Side-chain replacements in a minibinder against a ribonuclease HI family protein

A tryptophan on a surface helix is the most distinctive residue of this binding site, which also takes in a short strand, the loop after it and several nearby helices. The target is a ribonuclease HI family protein from a candidate division WS1 bacterium, and the binder is a 78-residue helical minibinder. All structures and effects on binding described here come from computation, not experiment.

Target sequence: MGAIREAGRAIRFEGAREVCIGREACAGEITEAVLHADGASLGNPGPAGAGFVLETPDGRLISEGSVPLEPTTVNVAEYRALIAGLSEAQRLKIRTVHALLDSQLIVRQLSGEYRVKAAILRPLYQWASKLISKFEHFDCRHVPREQNARADELAGEAAKKSKERHGRNGR

Starting binder sequence: DEKMKKMRDFVKSVRHMLTADERDVYEKIVKALEEVEKEGDEKKKALKAYNEFKKIIEESDLPEEVKEFLKEQLAKAL

The predicted pose of the binder on its target:
């Protein structure tokens, strides 16, 4: 279910072609993206989800994802959203990522301002850091929640799907 | 004793590294841990846990990146 969708300036058959016509459409390899990431947990801890959006710097959609998670805390879900978005950017061969997060905790942990004290978060921090090291450029900053509204919506949808699965399994 | 604690901690962390759609892998790891806990020798427990978890990860349908990361985390526990 972890749905990831690719959109935007990709090659299109209708576009004649894939144009291969293709100036911008065919040659439009996207190398720079803005990543919005947010997590949700129903109950914190509880059924959880990760949401992300990758856009070009001028705001065109590249890809987005809604990934149901096992029950967990919101901080874990937010790390998983970042990881999911970074993994997708790497799959798309994006070289520069500007991440926007609603979590000041994670932003400061990634910048080195905060130690990652929680044992549950440390492997996730290591995973995110490994992915980050593969980009030519990465930066990350905090933004207000309303600037991450779509990622929040996707995380909430994933958390609801997580809840449906655990309710069906009796837990 | 110290190594088995690390193996139990690995199992706790695994579920946060997998999606809800990958729960079957987590459940196999949990079940393998439960069987390993029945062993009497603590040193044999940890090595058996390591080998069983590695096998489950390698035989799974997880993305290769996830398999590699999980194996790295598992190796740190041993």
């Amino acid at each position: 279910m972890g749905a990831i969708r690719e959109a935007g300036r990709a090659i299109r058959f209708e576009g004649a072609r894939e144009v291969c016509i293709g100036r911008e459409a065919c040659a439009g390899e996207i190398t720079e993206a803005v990543l919005h990431a947010d997590g949700a947990s129903l109950g914190n801890p509880g059924p959880a989800g990760a949401g992300f959006v990758l856009e070009t710097p001028d705001g065109r959609l590249i890809s987005e994802g809604s990934v149901p998670l096992e029950p967990t805390t919101v901080n874990v879900a937010e790390y998983r959203a970042l990881i999911a978005g970074l993994s997708e950017a790497q799959r798309l061969k994006i070289r520069t990522v500007h991440a926007l997060l609603d979590s000041q905790l994670i932003v400061r942990q990634l910048s080195g301002e905060y130690r990652v004290k929680a044992a549950i978060l440390r492997p996730l921090y290591q995973w995110a850091s490994k992915l980050i090291s593969k980009f030519e450029h990465f930066d990350c900053r905090h933004v207000p929640r309303e600037q991450n509204a779509r990622a929040d919506e996707l995380a909430g949808e994933a958390a609801k799907k997580s809840k449906e699965r655990h309710g069906r399994n009796g837990r | 004793d110290e190594k088995m604690k690390k193996m139990r901690d690995f199992v706790k962390s695994v579920r946060h590294m997998l999606t809800a759609d990958e729960r079957d892998v987590y459940e196999k790891i949990v079940k393998a841990l439960e069987e390993v806990e029945k062993e009497g020798d603590e040193k044999k427990k940890a090595l058996k846990a390591y080998n069983e978890f590695k096998k489950i990860i390698e035989e799974s349908d997880l993305p290769e990146e996830v398999k590699e990361f999980l194996k790295e985390q598992l190796a740190k526990a041993l």

At the start, binder M17, V66 and F69 lie against target W127. The binder backbone at H16 and L18 hydrogen-bonds to target R80, and at A20 it pairs with the backbone of target P68. Each design is made from, and compared with, the best one so far, called the template.

M17Y/T19D is predicted to impair binding severely. In the template, M17 ends the first helix against target P123 and W127, while T19 in the following loop rests on target V67. The design has no reliable pose. A rigid ring may fit poorly in place of flexible methionine, or a carboxylate may be unwelcome beside valine, but the two effects cannot be separated.

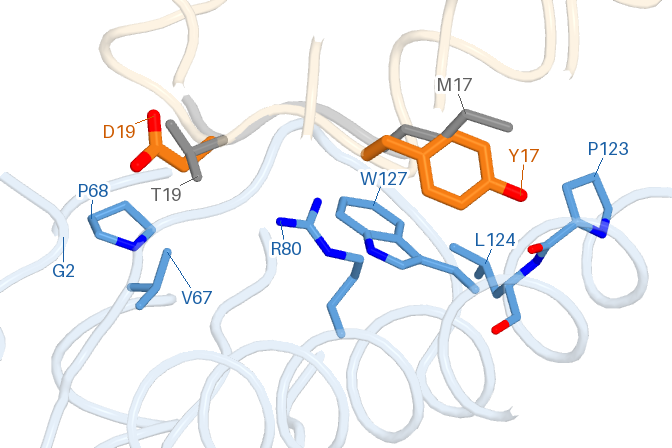
M17Y/T19D is laid onto the template's pose near target V67, R80, P123 and W127, with old side chains gray, new ones orange and target residues blue. These views use one predicted model apiece and draw its polar contacts as dashes; the description keeps to bonds found in a majority of the models.

With E52A/E65I, the prediction is impaired binding. Binder E52, in the third helix, has no consistent target partner, whereas E65, in the fourth, lies against target L131. That makes E65I the more direct suspect, although the design's placement is too uncertain to show new contacts.

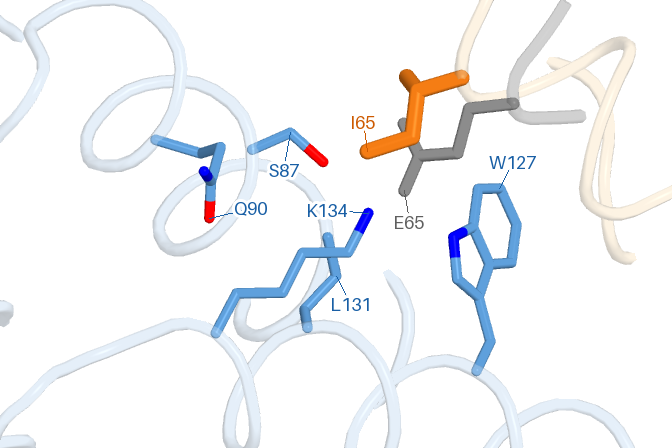
E65I is shown with target S87, Q90, W127 and L131.

M17H/A20L is predicted to impair binding greatly. No dependable pose emerges. Histidine brings polarity to a position that meets the rings of target P123 and W127, and leucine may be too long where A20 lies close against target P68 and L69. Either could account for the loss.

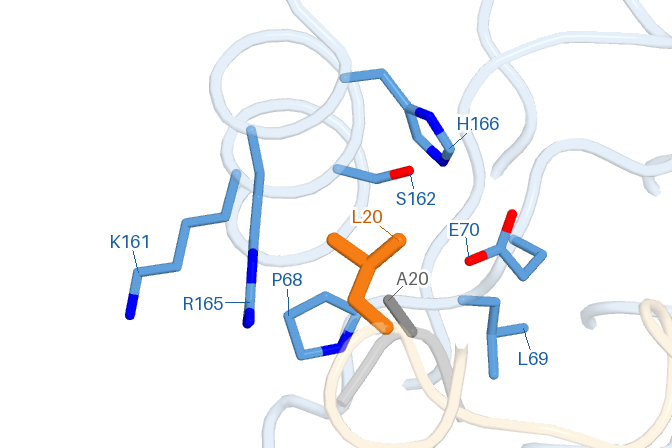
A20L is shown among target P68, L69, E70, S162 and R165.

E65I alone is predicted to impair binding. Glutamate lies against target L131, but isoleucine only grazes that residue and target Q90, and a new backbone hydrogen bond from binder M17 to target R80 does not compensate. A more hydrophobic side chain does not necessarily pack better, even beside a leucine.

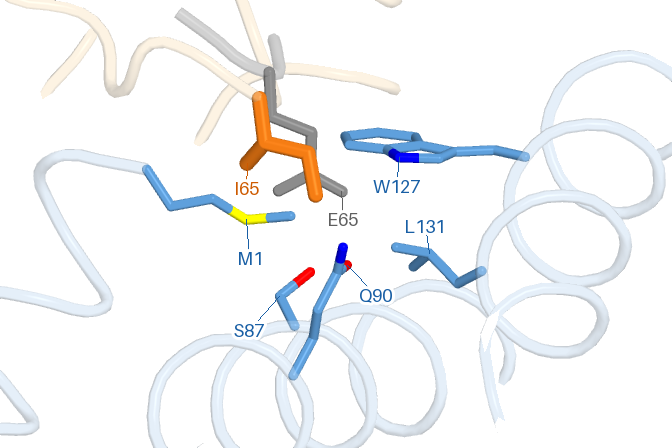
The single replacement E65I is shown near target Q90, W127 and L131.

For R23L/E72Q, a large impairment of binding is predicted. In the template, R23 in the second helix forms a salt bridge with target E70 and a hydrogen bond with target H166, while binder E72 pairs with target K130. The design cannot be placed reliably, plausibly because one or both of the removed charges help to position it.

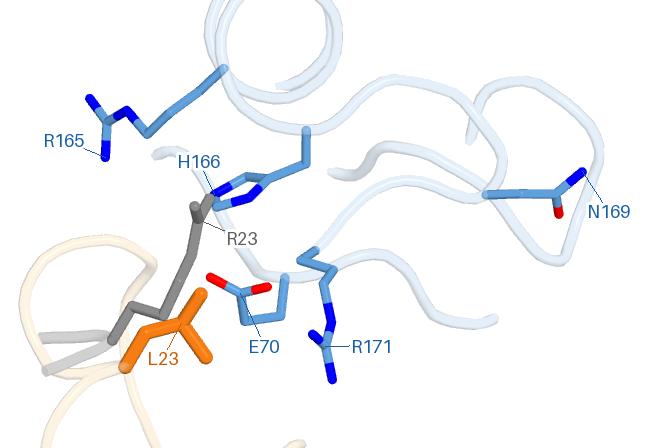
R23L is shown beside target E70, R165 and H166.

M17I/E72V/K76A is predicted to impair binding. It alters the side chain against target P123 and W127, and removes the fourth-helix groups that bond to target K130 and Q126. The resulting pose is uncertain. Isoleucine and valine branch close to the backbone and may suit these helical positions less well, but no single replacement can be blamed.

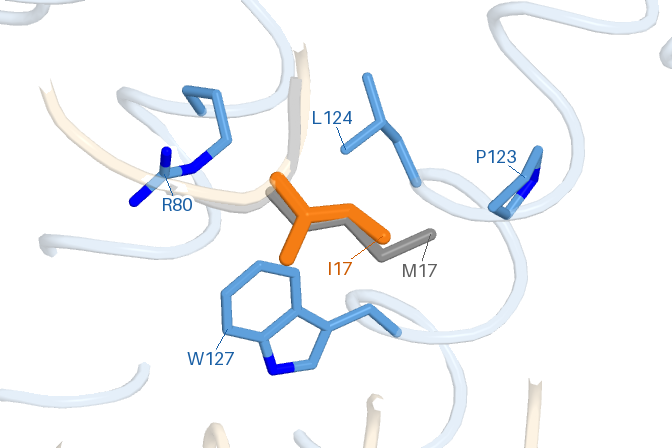
M17I is shown with target R80, P123, L124 and W127.

K76L leaves predicted binding essentially unchanged. The lysine's hydrogen bond to target Q126 disappears and leucine finds no lasting partner, which suggests that this bond contributes little. The starting design remains the template.

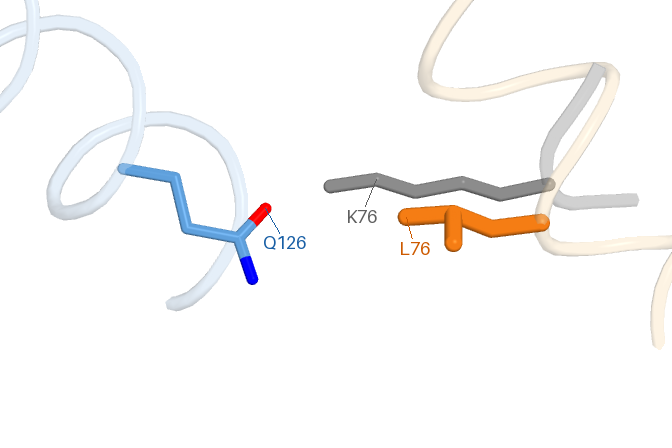
K76L is shown with target Q126.

A20D is predicted to impair binding. Alanine sits against target P68 and L69 with its backbone bonded to that strand, whereas the aspartate design has no well-defined pose. A carboxylate is probably costly to strip of water in this close, partly nonpolar spot, and nearby target E70 may repel it.

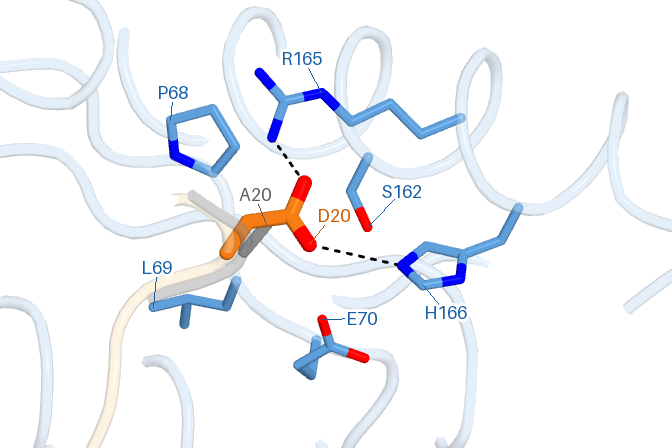
A20D is shown among target P68, L69, E70 and R165.

A20V/V66T/E72D is predicted to improve binding, and all three replacements enter the template. V20 keeps alanine's backbone hydrogen bond and packing, and also reaches target E70, S162 and R165. T66 stays against target W127, while D72 gives up the salt bridge with target K130. Elsewhere, binder R15 gains contact with target E70, and binder K76 loses its bond to target Q126. Fuller packing by a compact nonpolar residue at position 20 is the likeliest source of the gain, though A20V is not tested alone.

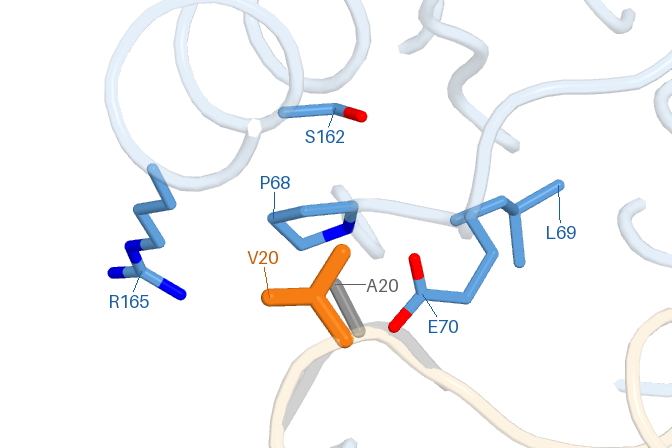
A20V is shown with target P68, L69, E70, S162 and R165.

The pair T19M/P63N is predicted to impair binding. Methionine touches target V67 as threonine does, and neither residue at binder loop position 63 engages the target consistently. Binder V20 loses contact with target E70, hinting at a shifted loop, but the contacts otherwise explain little.

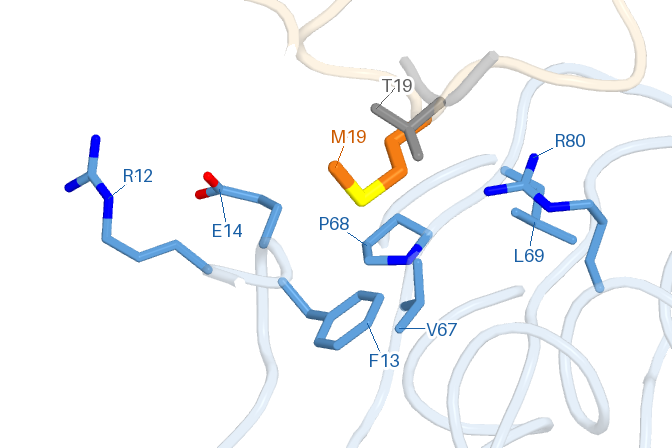
T19M is shown near target V67, P68, L69 and R80.

With S13N/L78Q, predicted binding improves, and both replacements are carried forward. Binder S13 only brushes target P123, and asparagine extends that light touch to target A119 and I120. The binder's terminal residue 78 has no persistent contact before or after. These small differences do not clearly account for the gain.

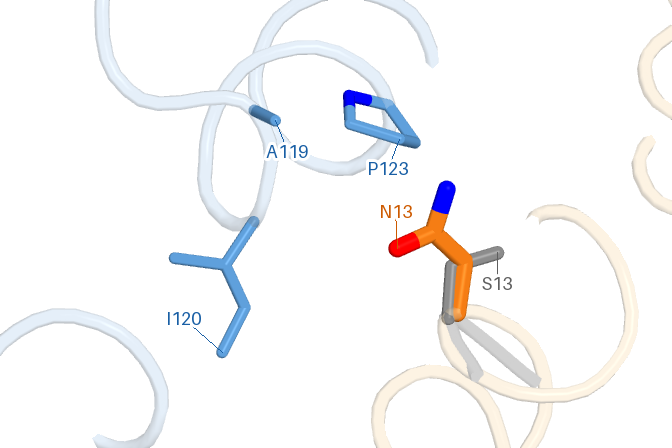
S13N is shown beside target A119, I120 and P123.

On this template, E65I is predicted to impair binding. Here the glutamate hydrogen-bonds to target S87 as well as lying against target L131, and isoleucine keeps only the latter contact. Together with the earlier E65I designs, this suggests that the position prefers a flexible side chain with a polar tip to a branched hydrocarbon.

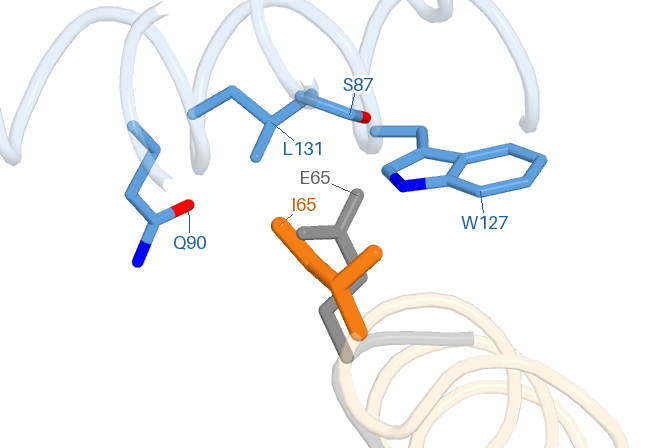
E65I is shown amid target S87, Q90, W127 and L131.

D21N/E68Y is predicted to impair binding sharply. The salt bridge from binder D21 to target R165 becomes a hydrogen bond from a neutral amide, while Y68 settles against target K130, which glutamate hardly reaches. The backbone bond from binder H16 to target R80 is lost, as is the contact of binder T66 with target W127. The missing charge is a plausible cause, but the bulky tyrosine could also displace the binder.

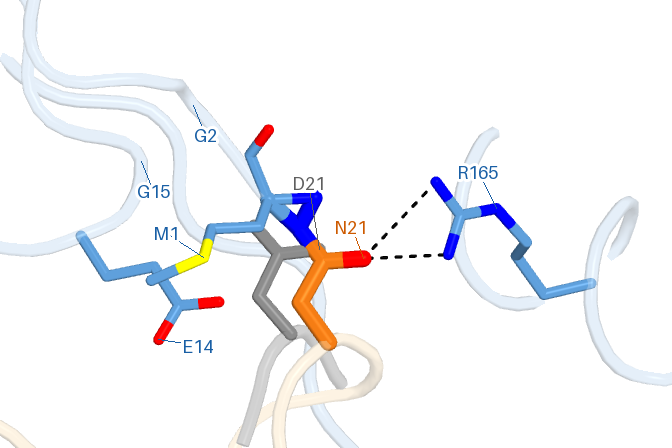
D21N is shown with target M1, G2, E14 and R165.

R23Y/T66A impairs predicted binding. Tyrosine lies against target E70 but cannot replace arginine's salt bridge, and alanine scarcely reaches target W127, which threonine contacts. Target E70 gains a salt bridge with binder R15 and a backbone hydrogen bond with binder L18, while binder H16 loses its backbone bond to target R80. The new bonds apparently fall short of offsetting the losses.

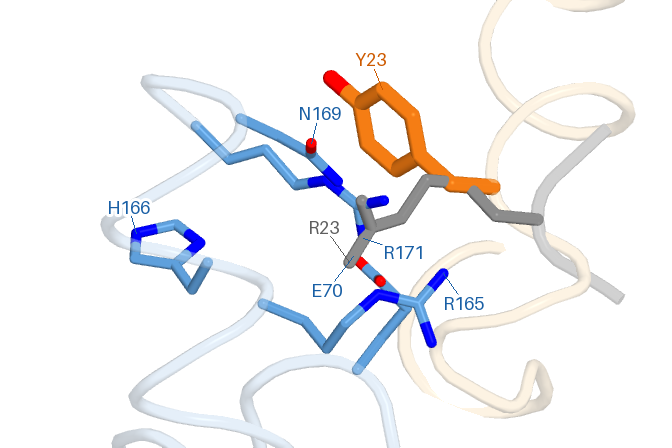
R23Y is shown beside target E70, R165 and H166.

F69H is predicted to improve binding and joins the template. Phenylalanine, on the fourth helix, rests against target P123 and W127. Histidine keeps a ring against the tryptophan and adds a hydrogen bond to the proline's backbone, although binder M17 no longer touches that proline. As the only replacement, F69H accounts for the gain, probably because imidazole offers both a flat packing face and a polar partner for the backbone carbonyl.

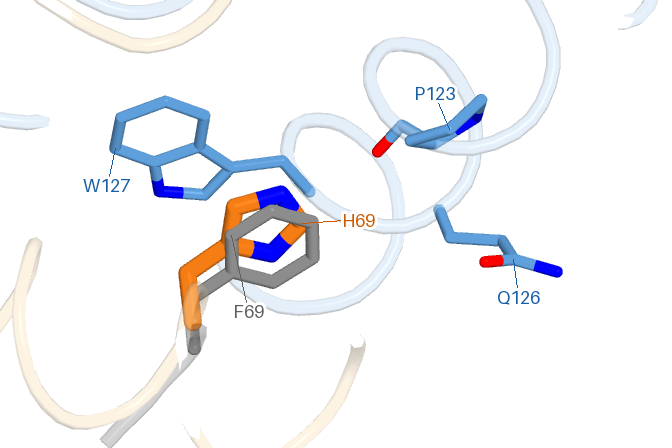
F69H is shown with target P123, Q126 and W127.

R15F/R23D/E65D is predicted to impair binding severely. In the template, both arginines lie against target E70. R15 also bonds to the backbone of target P71, and R23 supplies the salt bridge and a bond to target H166. Binder E65 now hydrogen-bonds to target W127 and contacts target L131. The design has no trustworthy pose. Repulsion between D23 and target E70, the loss of a hydrogen-bond donor at position 15 and the shorter reach of D65 may all contribute.

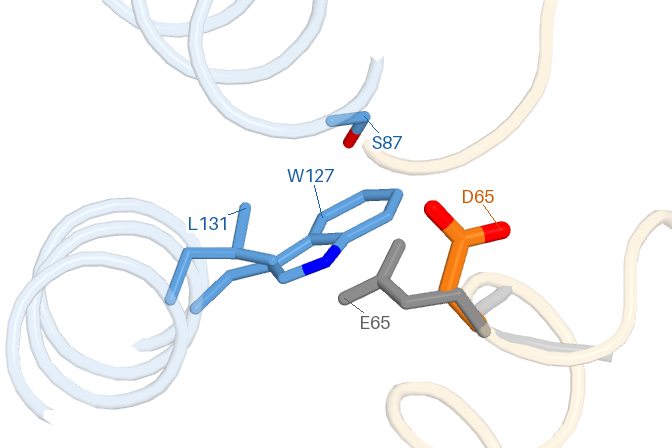
E65D is laid onto the template's pose near target S87, W127 and L131.

The best design overall carries S13N/A20V/V66T/F69H/E72D/L78Q. Together these replacements are predicted to improve binding greatly over the start, and the interface is modelled with confidence.

Final binder sequence: DEKMKKMRDFVKNVRHMLTVDERDVYEKIVKALEEVEKEGDEKKKALKAYNEFKKIIEESDLPEETKEHLKDQLAKAQ

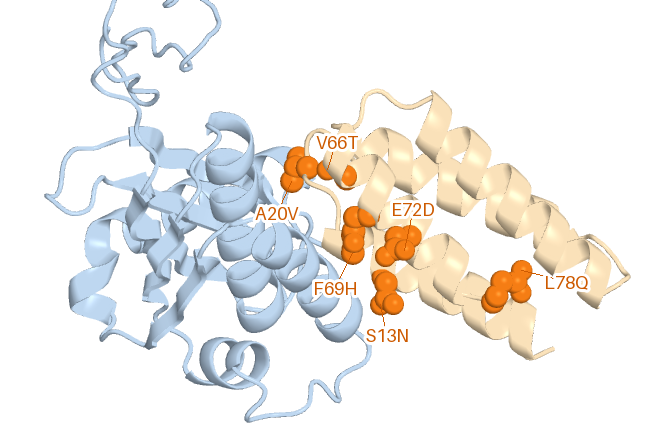
The whole final complex is shown with the target pale blue, the binder pale orange and the side chains that differ from the start as orange spheres.

The predictions favor a binder that holds two neighboring patches. At the first, the backbone of binder residues 16 to 18 bonds to target R80, and that of residue 20 pairs with target P68. Position 20 appears to want a compact nonpolar side chain such as valine. Around it, the favored design keeps an acid at 21 for target R165, arginines at 15 and 23 for target E70 and its neighbors, histidine at 16 for target T72, and threonine at 19 against target V67.

At the second patch, the predictions favor surrounding target W127 with methionine at binder position 17, a long acidic side chain at 65, one the size of threonine or valine at 66, and histidine at 69, which also bonds to the backbone of target P123. The outlying bonds from binder positions 72 and 76 appear dispensable. Single replacements argue against aspartate at 20 and isoleucine at 65. Combined replacements argue, less directly, against replacing M17 or T19, placing leucine at 20, removing the charge at 21 or 23, and shrinking residue 66 to alanine.